Student: A phenylalanine sits in a surface loop of this target, phosphoribosylglycinamide formyltransferase from Spirochaetota, and a 63-residue minibinder is modelled against it.

The target sequence is: MANIAVLASGSGTNFQKIGEFFQGHKKHKVKLMLCDRKAAGVFSRAINLGIPAIYIPYFGRDKSEVESDITQELEKNHIDLVVLAGFMRILSEDFVNRWHGKVVNIHPSLLPRHPGAHGILDSWSSNDGELGISIHWVDQGMDTGSIIRQKAFTRTPGMSLKDTEQKIHALEYEVYPQVILELCDTFDKKDRK

The starting binder is: QEKKIKDEGDRQLLIKMGEELIGPNADPESSEEDLRIYRTMKRISKKHDVSLAYVGQEYLKSR

Backbone model:
């Protein structure tokens, strides 16, 4: 059995799909959601899904204090996998080292292309013939962690930014829960030998 | 194992503070008062040896 925590900062659409995917799952559980922003739509989603939600304030605190609180909650809930889903804070090197091999992120571009906060906009603005998503480990790599999975679609001429966002989100909803399941099954196999 | 807060005053205070931070009518702007509320919730949660996730569970039950 693997315990999953999801970190989010916004509307929580990926969290919603992940929570739905694991609802009633016999082996793995979304144990909690942590969010750094009070007004984030993800809290309503967590409430409706029956997943405990924690507000972790960054306001007025050093990052190290915040990350110590996050680690305490993850440990208290026996979390095996930390899933970043629209989480906008940059995790410190110390946190990433502490949780090495246990933190996964999804980025809305075909990394190493278009890293950073504007991956969809930058992808849409480019001449790239294919757009897509990357799921990767969060580690100490310069710009990105080790790639776990990428999924692409072929660009349609004249495709709007809004259409591109919708296609990207559709890929995220399809692929991220499945990759999370595969990672959780890896923990389960190691435990069961 | 799930733990319960037997002190009804502490339990109700945690539920109220959770609603102020993450409820449907919570102020969207972060402030020093939010940090004060959060630290009070942490202290009470520690007192009873429960995770802050307990607040979410109690809020769901009260809906």
């Amino acid at each position: 059995m693997a315990n999953i925590a999801v970190l989010a900062s916004g509307s929580g659409t990926n969290f919603q799909k992940i929570g739905e995917f694991f609802q009633g799952h016999k082996k793995h559980k979304v144990k909690l959601m942590l969010c750094d922003r009070k007004a984030a739509g993800v809290f309503s989603r967590a409430i409706n899904l029956g997943i405990p939600a924690i507000y972790i304030p960054y306001f007025g605190r050093d990052k190290s204090e915040v990350e110590s609180d996050i680690t305490q909650e993850l440990e208290k809930n026996h979390i095996d996998l930390v899933v970043l889903a629209g989480f906008m804070r940059i995790l410190s090197e110390d946190f990433v080292n502490r949780w090495h091999g246990k933190v996964v992120n999804i980025h809305p571009s075909l990394l190493p292309r278009h890293p950073g906060a504007h991956g969809i906009l930058d992808s849409w603005s480019s001449n790239d013939g294919e757009l897509g998503i990357s799921i990767h480990w969060v580690d100490q790599g310069m710009d990105t962690g080790s790639i776990i999975r990428q999924k692409a679609f072929t660009r349609t001429p004249g495709m709007s930014l809004k259409d591109t966002e919708q296609k990207i989100h559709a890929l995220e909803y399809e692929v991220y829960p499945q990759v999370i399941l595969e990672l959780c099954d890896t923990f389960d196999k190691k435990d069961r030998k | 194992q799930e733990k319960k807060i037997k002190d009804e005053g502490d339990r109700q205070l945690l539920i109220k503070m959770g609603e102020e931070l993450i409820g449907p009518n919570a102020d969207p702007e972060s402030s020093e008062e939010d940090l004060r509320i959060y630290r009070t919730m942490k202290r009470i949660s520690k007192k009873h040896d429960v995770s802050l996730a307990y607040v979410g569970q109690e809020y769901l039950k009260s809906r």

How is each design judged?

Tutor: Structures and outcomes alike come from computation, with no experiment behind them. Each design is compared with the reference, the best so far, which begins as the starting binder.

Student: What does Ser30→Pro do in the binder's loop?

Tutor: It ranks far lower. Ser30 rests against that phenylalanine, the target's Phe59, but with proline there is no reliable model of the complex. Proline restricts the backbone, though without a pose the cause stays uncertain.

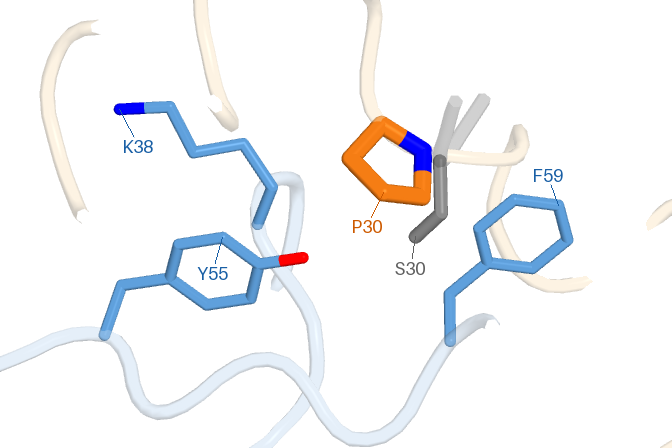
Ser30→Pro near the target's Lys38, Tyr55 and Phe59, with the old side chain gray, the new one orange and target residues blue. These views use one predicted model apiece and draw its polar contacts as dashes; only those that persist from model to model count as bonds in the text.

Student: And Ser30→Pro together with Glu20→Arg in the first helix?

Tutor: The pair ranks higher and becomes the reference. Pro30 lies against the target's Phe59, a reasonable match of two nonpolar rings. Arg20 is all that separates this design from the previous one, yet like the glutamate it only grazes the target's Lys38. The contacts don't explain the reversal.

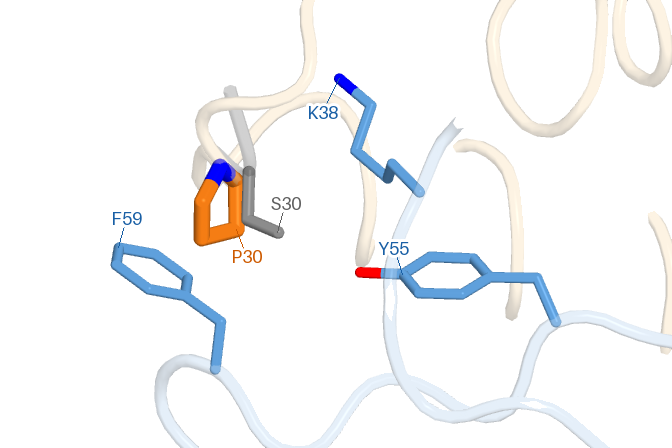
Ser30→Pro with the target's Lys38, Tyr55 and Phe59.

Student: What about Tyr38→Asn in the second helix, with Ser51→Tyr in the following loop?

Tutor: Computed binding goes down sharply. The binder's Tyr38 lies against the target's Ile56, Pro57 and Asp69 and hydrogen-bonds to that aspartate, while Ser51 touches the target's Lys76. Asparagine lacks tyrosine's ring and reach, but the complex cannot be placed with confidence, and either mutation could be responsible.

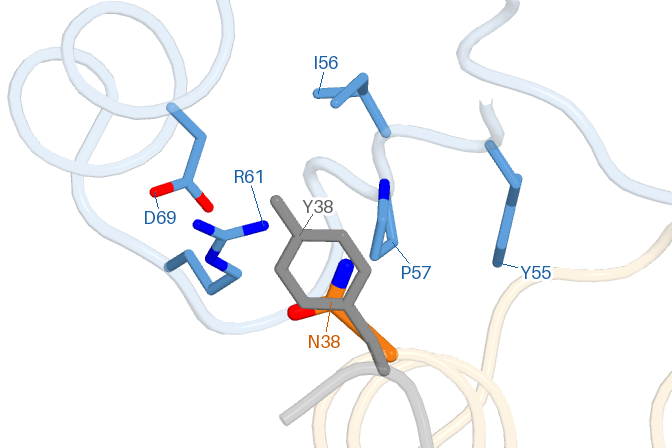
Tyr38→Asn beside the target's Tyr55, Ile56, Pro57, Arg61 and Asp69.

Student: How does Asp27→Pro fare, in the loop after the first helix?

Tutor: It is computed to be favorable, so Pro27 joins the reference. The hydrogen bond to the target's Lys38 comes from the backbone and survives the swap. Farther away, the binder's Ala53 gains a backbone hydrogen bond to the target's Glu73. Proline may steady the loop in a shape that suits the site.

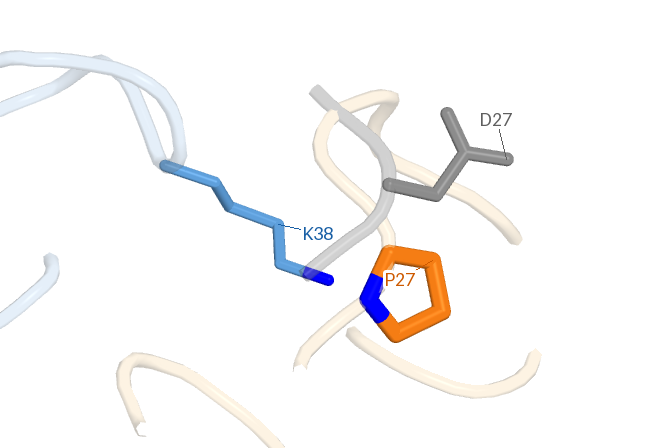
Asp27→Pro next to the target's Lys38.

Student: What happens with Ser51→Tyr alone?

Tutor: That design ranks far lower. Serine touches the target's Lys76 and hydrogen-bonds to Asn77; tyrosine keeps the Lys76 contact but bonds to its backbone instead. The binder's Leu52 and Ala53 both lose their backbone hydrogen bonds to the target's Glu73, and Ala53 shifts from the target's Leu32 to Ile54. The bulky ring probably keeps the start of the third helix from seating closely.

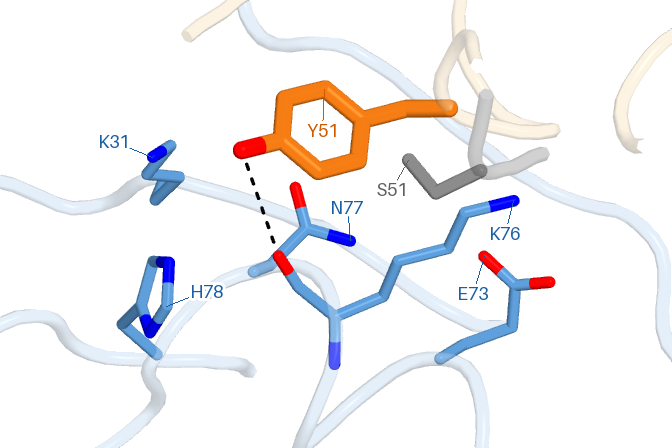
Ser51→Tyr among the target's Lys31, Glu73, Lys76, Asn77 and His78.

Student: And Asp49→Tyr, in the same loop?

Tutor: Computed binding goes down. Asp49 forms a salt bridge with the target's Lys76, whereas the neutral tyrosine finds no lasting partner. The binder's Ala53 also loses the target's Leu32 and Glu73, and its Leu60 loses the target's Ile51. The charge pair seems to help hold this region in place.

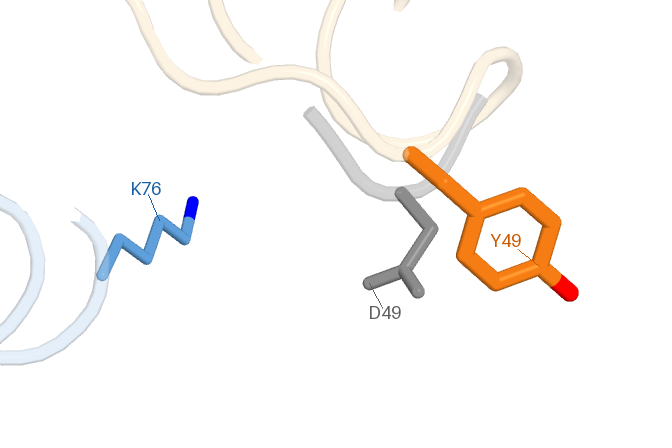
Asp49→Tyr beside the target's Lys76.

Student: What of Leu35→Val in the second helix, combined with Val50→Asp in the loop?

Tutor: Together they are computed to be strongly unfavorable. Val35 keeps leucine's contact with the target's Arg61 and adds Pro57, while position 50 only brushes the target's Lys76 either way. Meanwhile the binder's Arg39 comes near the like-charged Arg61, Ser51 loses its packing on Lys76, and Ala53 loses the target's Leu32 and Glu73. Valine's lower helix propensity or the added charge might disturb the fit; their effects can't be separated.

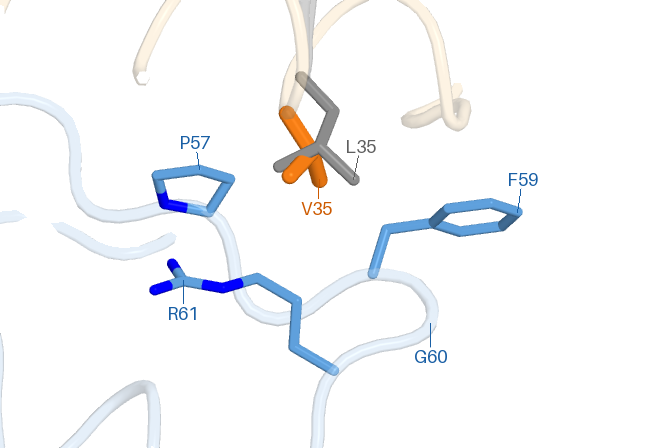
Leu35→Val with the target's Pro57, Phe59, Gly60 and Arg61.

Student: How about Arg39→Tyr in the second helix?

Tutor: It ranks far below the reference. A salt bridge to the target's Glu65 gives way to a hydrogen bond, which probably compensates poorly for the lost charge. The binder's Lys42 also ends up near the target's Arg61, positive against positive, and its Leu60 leaves the target's Pro52.

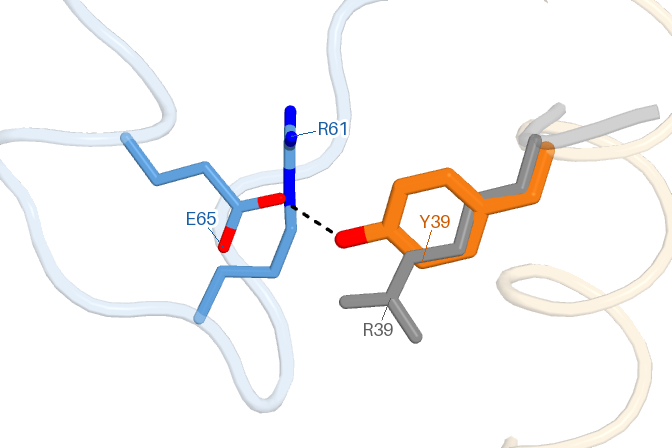
Arg39→Tyr near the target's Arg61 and Glu65.

Student: What comes of Ser31→Asn, just before the second helix, with Tyr38→Glu?

Tutor: Computed binding goes down steeply, and no trustworthy pose emerges. Ser31 has only a glancing contact with the target's Phe59, while Tyr38 here packs against the target's Pro57, Arg61 and Asp69 and hydrogen-bonds to the last. Glutamate would remove the ring and bring negative charge toward Asp69, a plausible cause, although Asn31 may contribute.

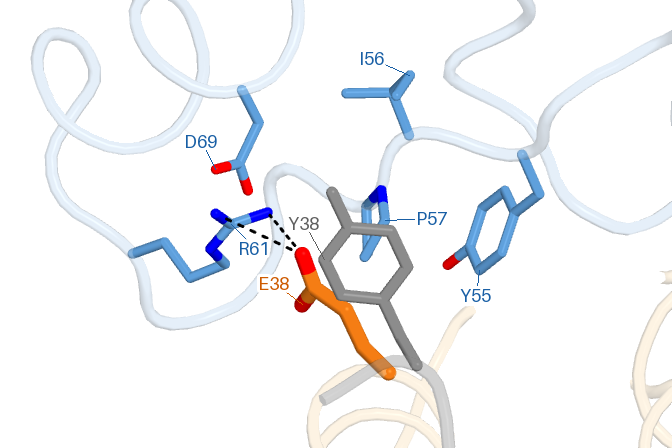
Tyr38→Glu beside the target's Tyr55, Ile56, Pro57, Arg61 and Asp69.

Student: And the same positions as Ser31→Trp and Tyr38→Val?

Tutor: This pair also ranks far lower, with no dependable placement. Valine is nonpolar, but it is short and cannot hydrogen-bond to the target's Asp69. Tryptophan adds considerable bulk near the target's Phe59, so either could upset the interface.

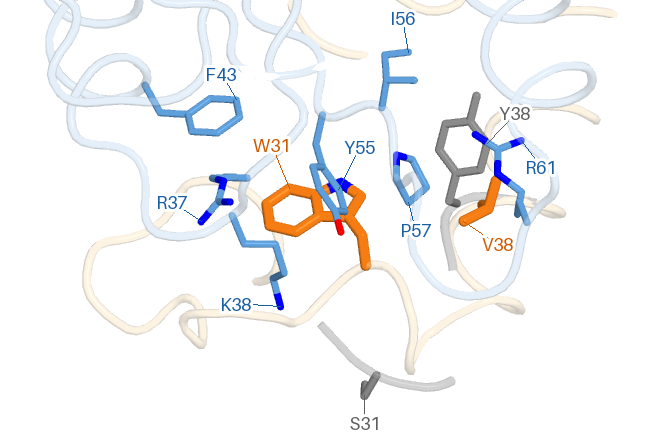
Tyr38→Val and Ser31→Trp overlaid on the reference's pose, with the target's Arg37, Lys38, Phe43, Tyr55, Ile56, Pro57 and Arg61.

Student: What about Gln57→Met in the third helix, with Arg63→Gln at the binder's end?

Tutor: The combination is computed to be unfavorable. Methionine packs against the target's Pro52 more fully than glutamine does, but position 63 gives up its light touch on the target's Ile47. The binder's Leu60 loses the target's Gly50 and Ile51, and its Arg20 and Lys42 approach like charges, the target's Lys38 and Arg61 respectively. One better local contact apparently doesn't offset these changes.

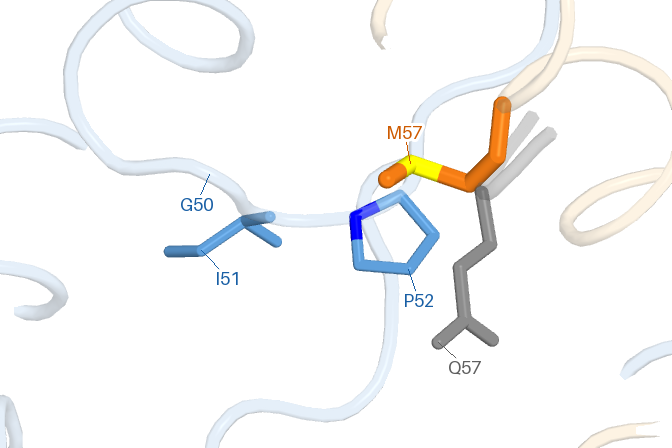
Gln57→Met by the target's Gly50, Ile51 and Pro52.

Student: How do Pro30→Val in the loop and Lys42→Tyr in the second helix turn out?

Tutor: They rank much lower, and the binder's position becomes uncertain. In the reference, Pro30 rests on the target's Phe59 and Lys42 forms a salt bridge with the target's Asp69. Valine could loosen the loop and tyrosine cannot supply the charge, but neither is tested alone.

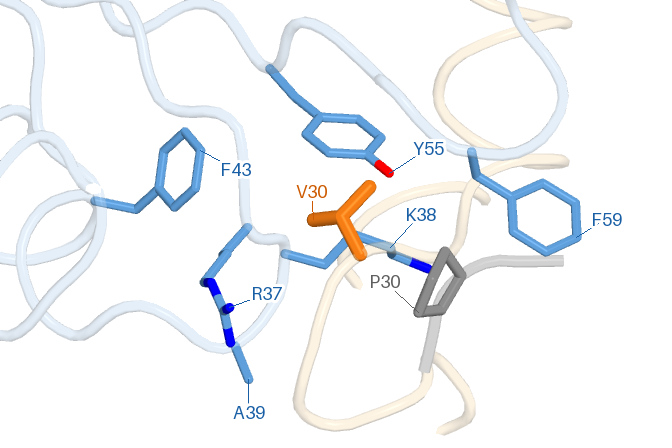
Pro30→Val overlaid on the reference's pose, with the target's Arg37, Lys38, Ala39, Phe43, Tyr55 and Phe59.

Student: What does Glu29→Ala do, between the two loop prolines?

Tutor: Computed binding goes down a long way. Both side chains make only marginal contact with the target's Lys38, so the contacts offer no explanation. Longer-range attraction to that lysine or an effect on loop shape is possible.

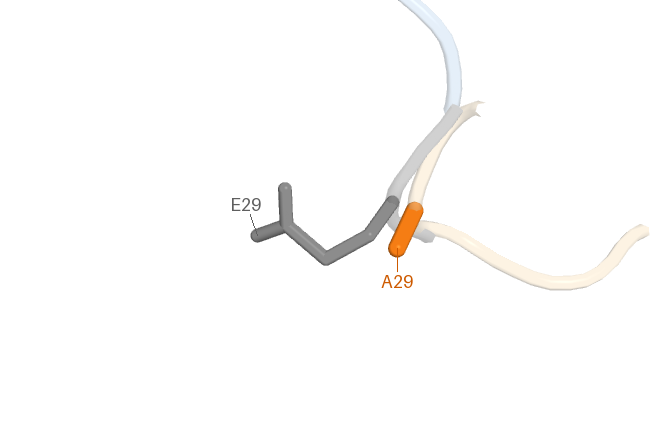
Glu29→Ala, with no target residue close enough to be drawn.

Student: And Tyr38→Gly with Arg39→Tyr?

Tutor: That is computed to be highly unfavorable, with no credible pose. Glycine removes the side chain that meets the target's Pro57, Arg61 and Asp69, and tends to destabilize helices. Arg39→Tyr, which breaks the salt bridge to the target's Glu65, already ranks far lower alone, so glycine's share is unclear.

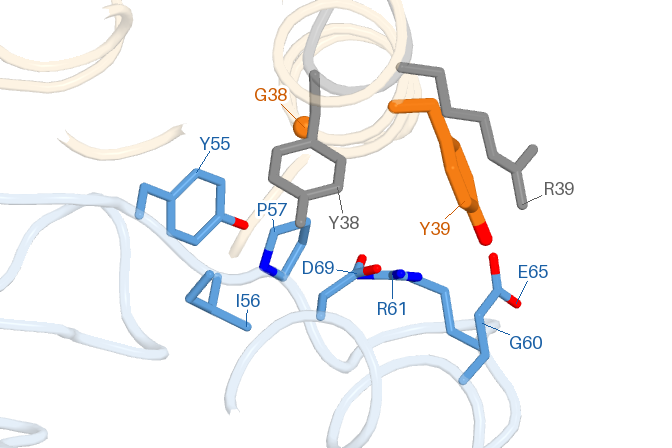
Tyr38→Gly and Arg39→Tyr with the target's Tyr55, Ile56, Pro57, Gly60, Arg61, Glu65 and Asp69.

Student: What about Gly18→Asn and Glu19→Asp in the first helix?

Tutor: This design ranks far higher and becomes the reference. Neither original residue has a stable contact with the target. Asn18 now just reaches the target's Ala53, while Asp19 still has no steady partner. So little contact hardly explains the gain; replacing a flexible glycine might firm up the helix, but neither mutation can be credited separately.

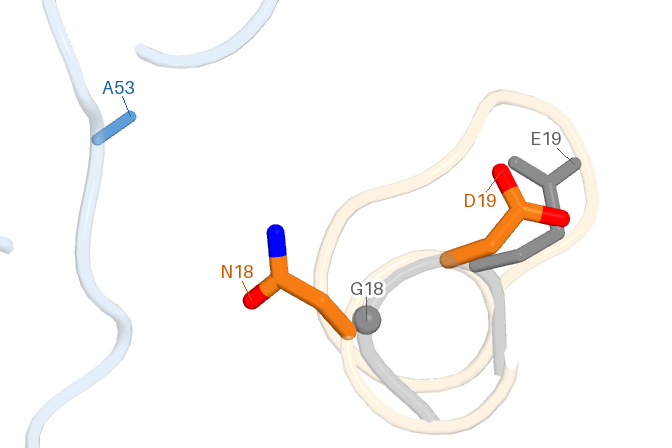
Gly18→Asn and Glu19→Asp near the target's Ala53.

Student: Which design is best overall?

Tutor: That one, carrying Gly18→Asn, Glu19→Asp, Glu20→Arg, Asp27→Pro and Ser30→Pro. It ranks far above the start, and its interface is predicted with confidence.

Its sequence is: QEKKIKDEGDRQLLIKMNDRLIGPNAPPEPSEEDLRIYRTMKRISKKHDVSLAYVGQEYLKSR

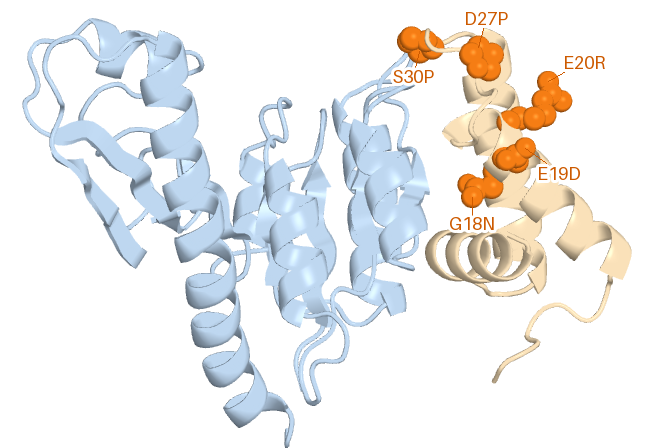
The whole final complex, with the target pale blue, the binder pale orange and the side chains that differ from the start as orange spheres.

Student: So what does this target want from a binder?

Tutor: The predictions favor complementary charges along the target's helix: the binder's Arg39 against Glu65, Asp49 against Lys76 and, less directly tested, Lys42 against Asp69. They favor a small polar residue at binder position 51, bonding to the target's Asn77 and leaving room for the backbone of positions 52 and 53 to reach Glu73. Tyr38 offers a ring for the target's Pro57 and Arg61 and a hydroxyl for Asp69; every design replacing it ranks far lower, though each carries a second mutation.

Near the target's Lys38 and Phe59, the favored binder keeps Asp34 for a salt bridge, along with Pro27, Glu29 and Pro30, the last accompanied by Arg20. The Asn18 and Asp19 pair is favored too, for unclear reasons. The modelled interface also sets the binder's Leu21, Ile22, Leu52, Tyr59 and Leu60 on the target's Tyr55, Phe43, Ile54, Ile47 and Ile51 respectively, though those binder positions are never varied. The predictions argue against bulk at position 51, against trading salt bridges for aromatic rings, and against assuming that a residue with little contact is free to change.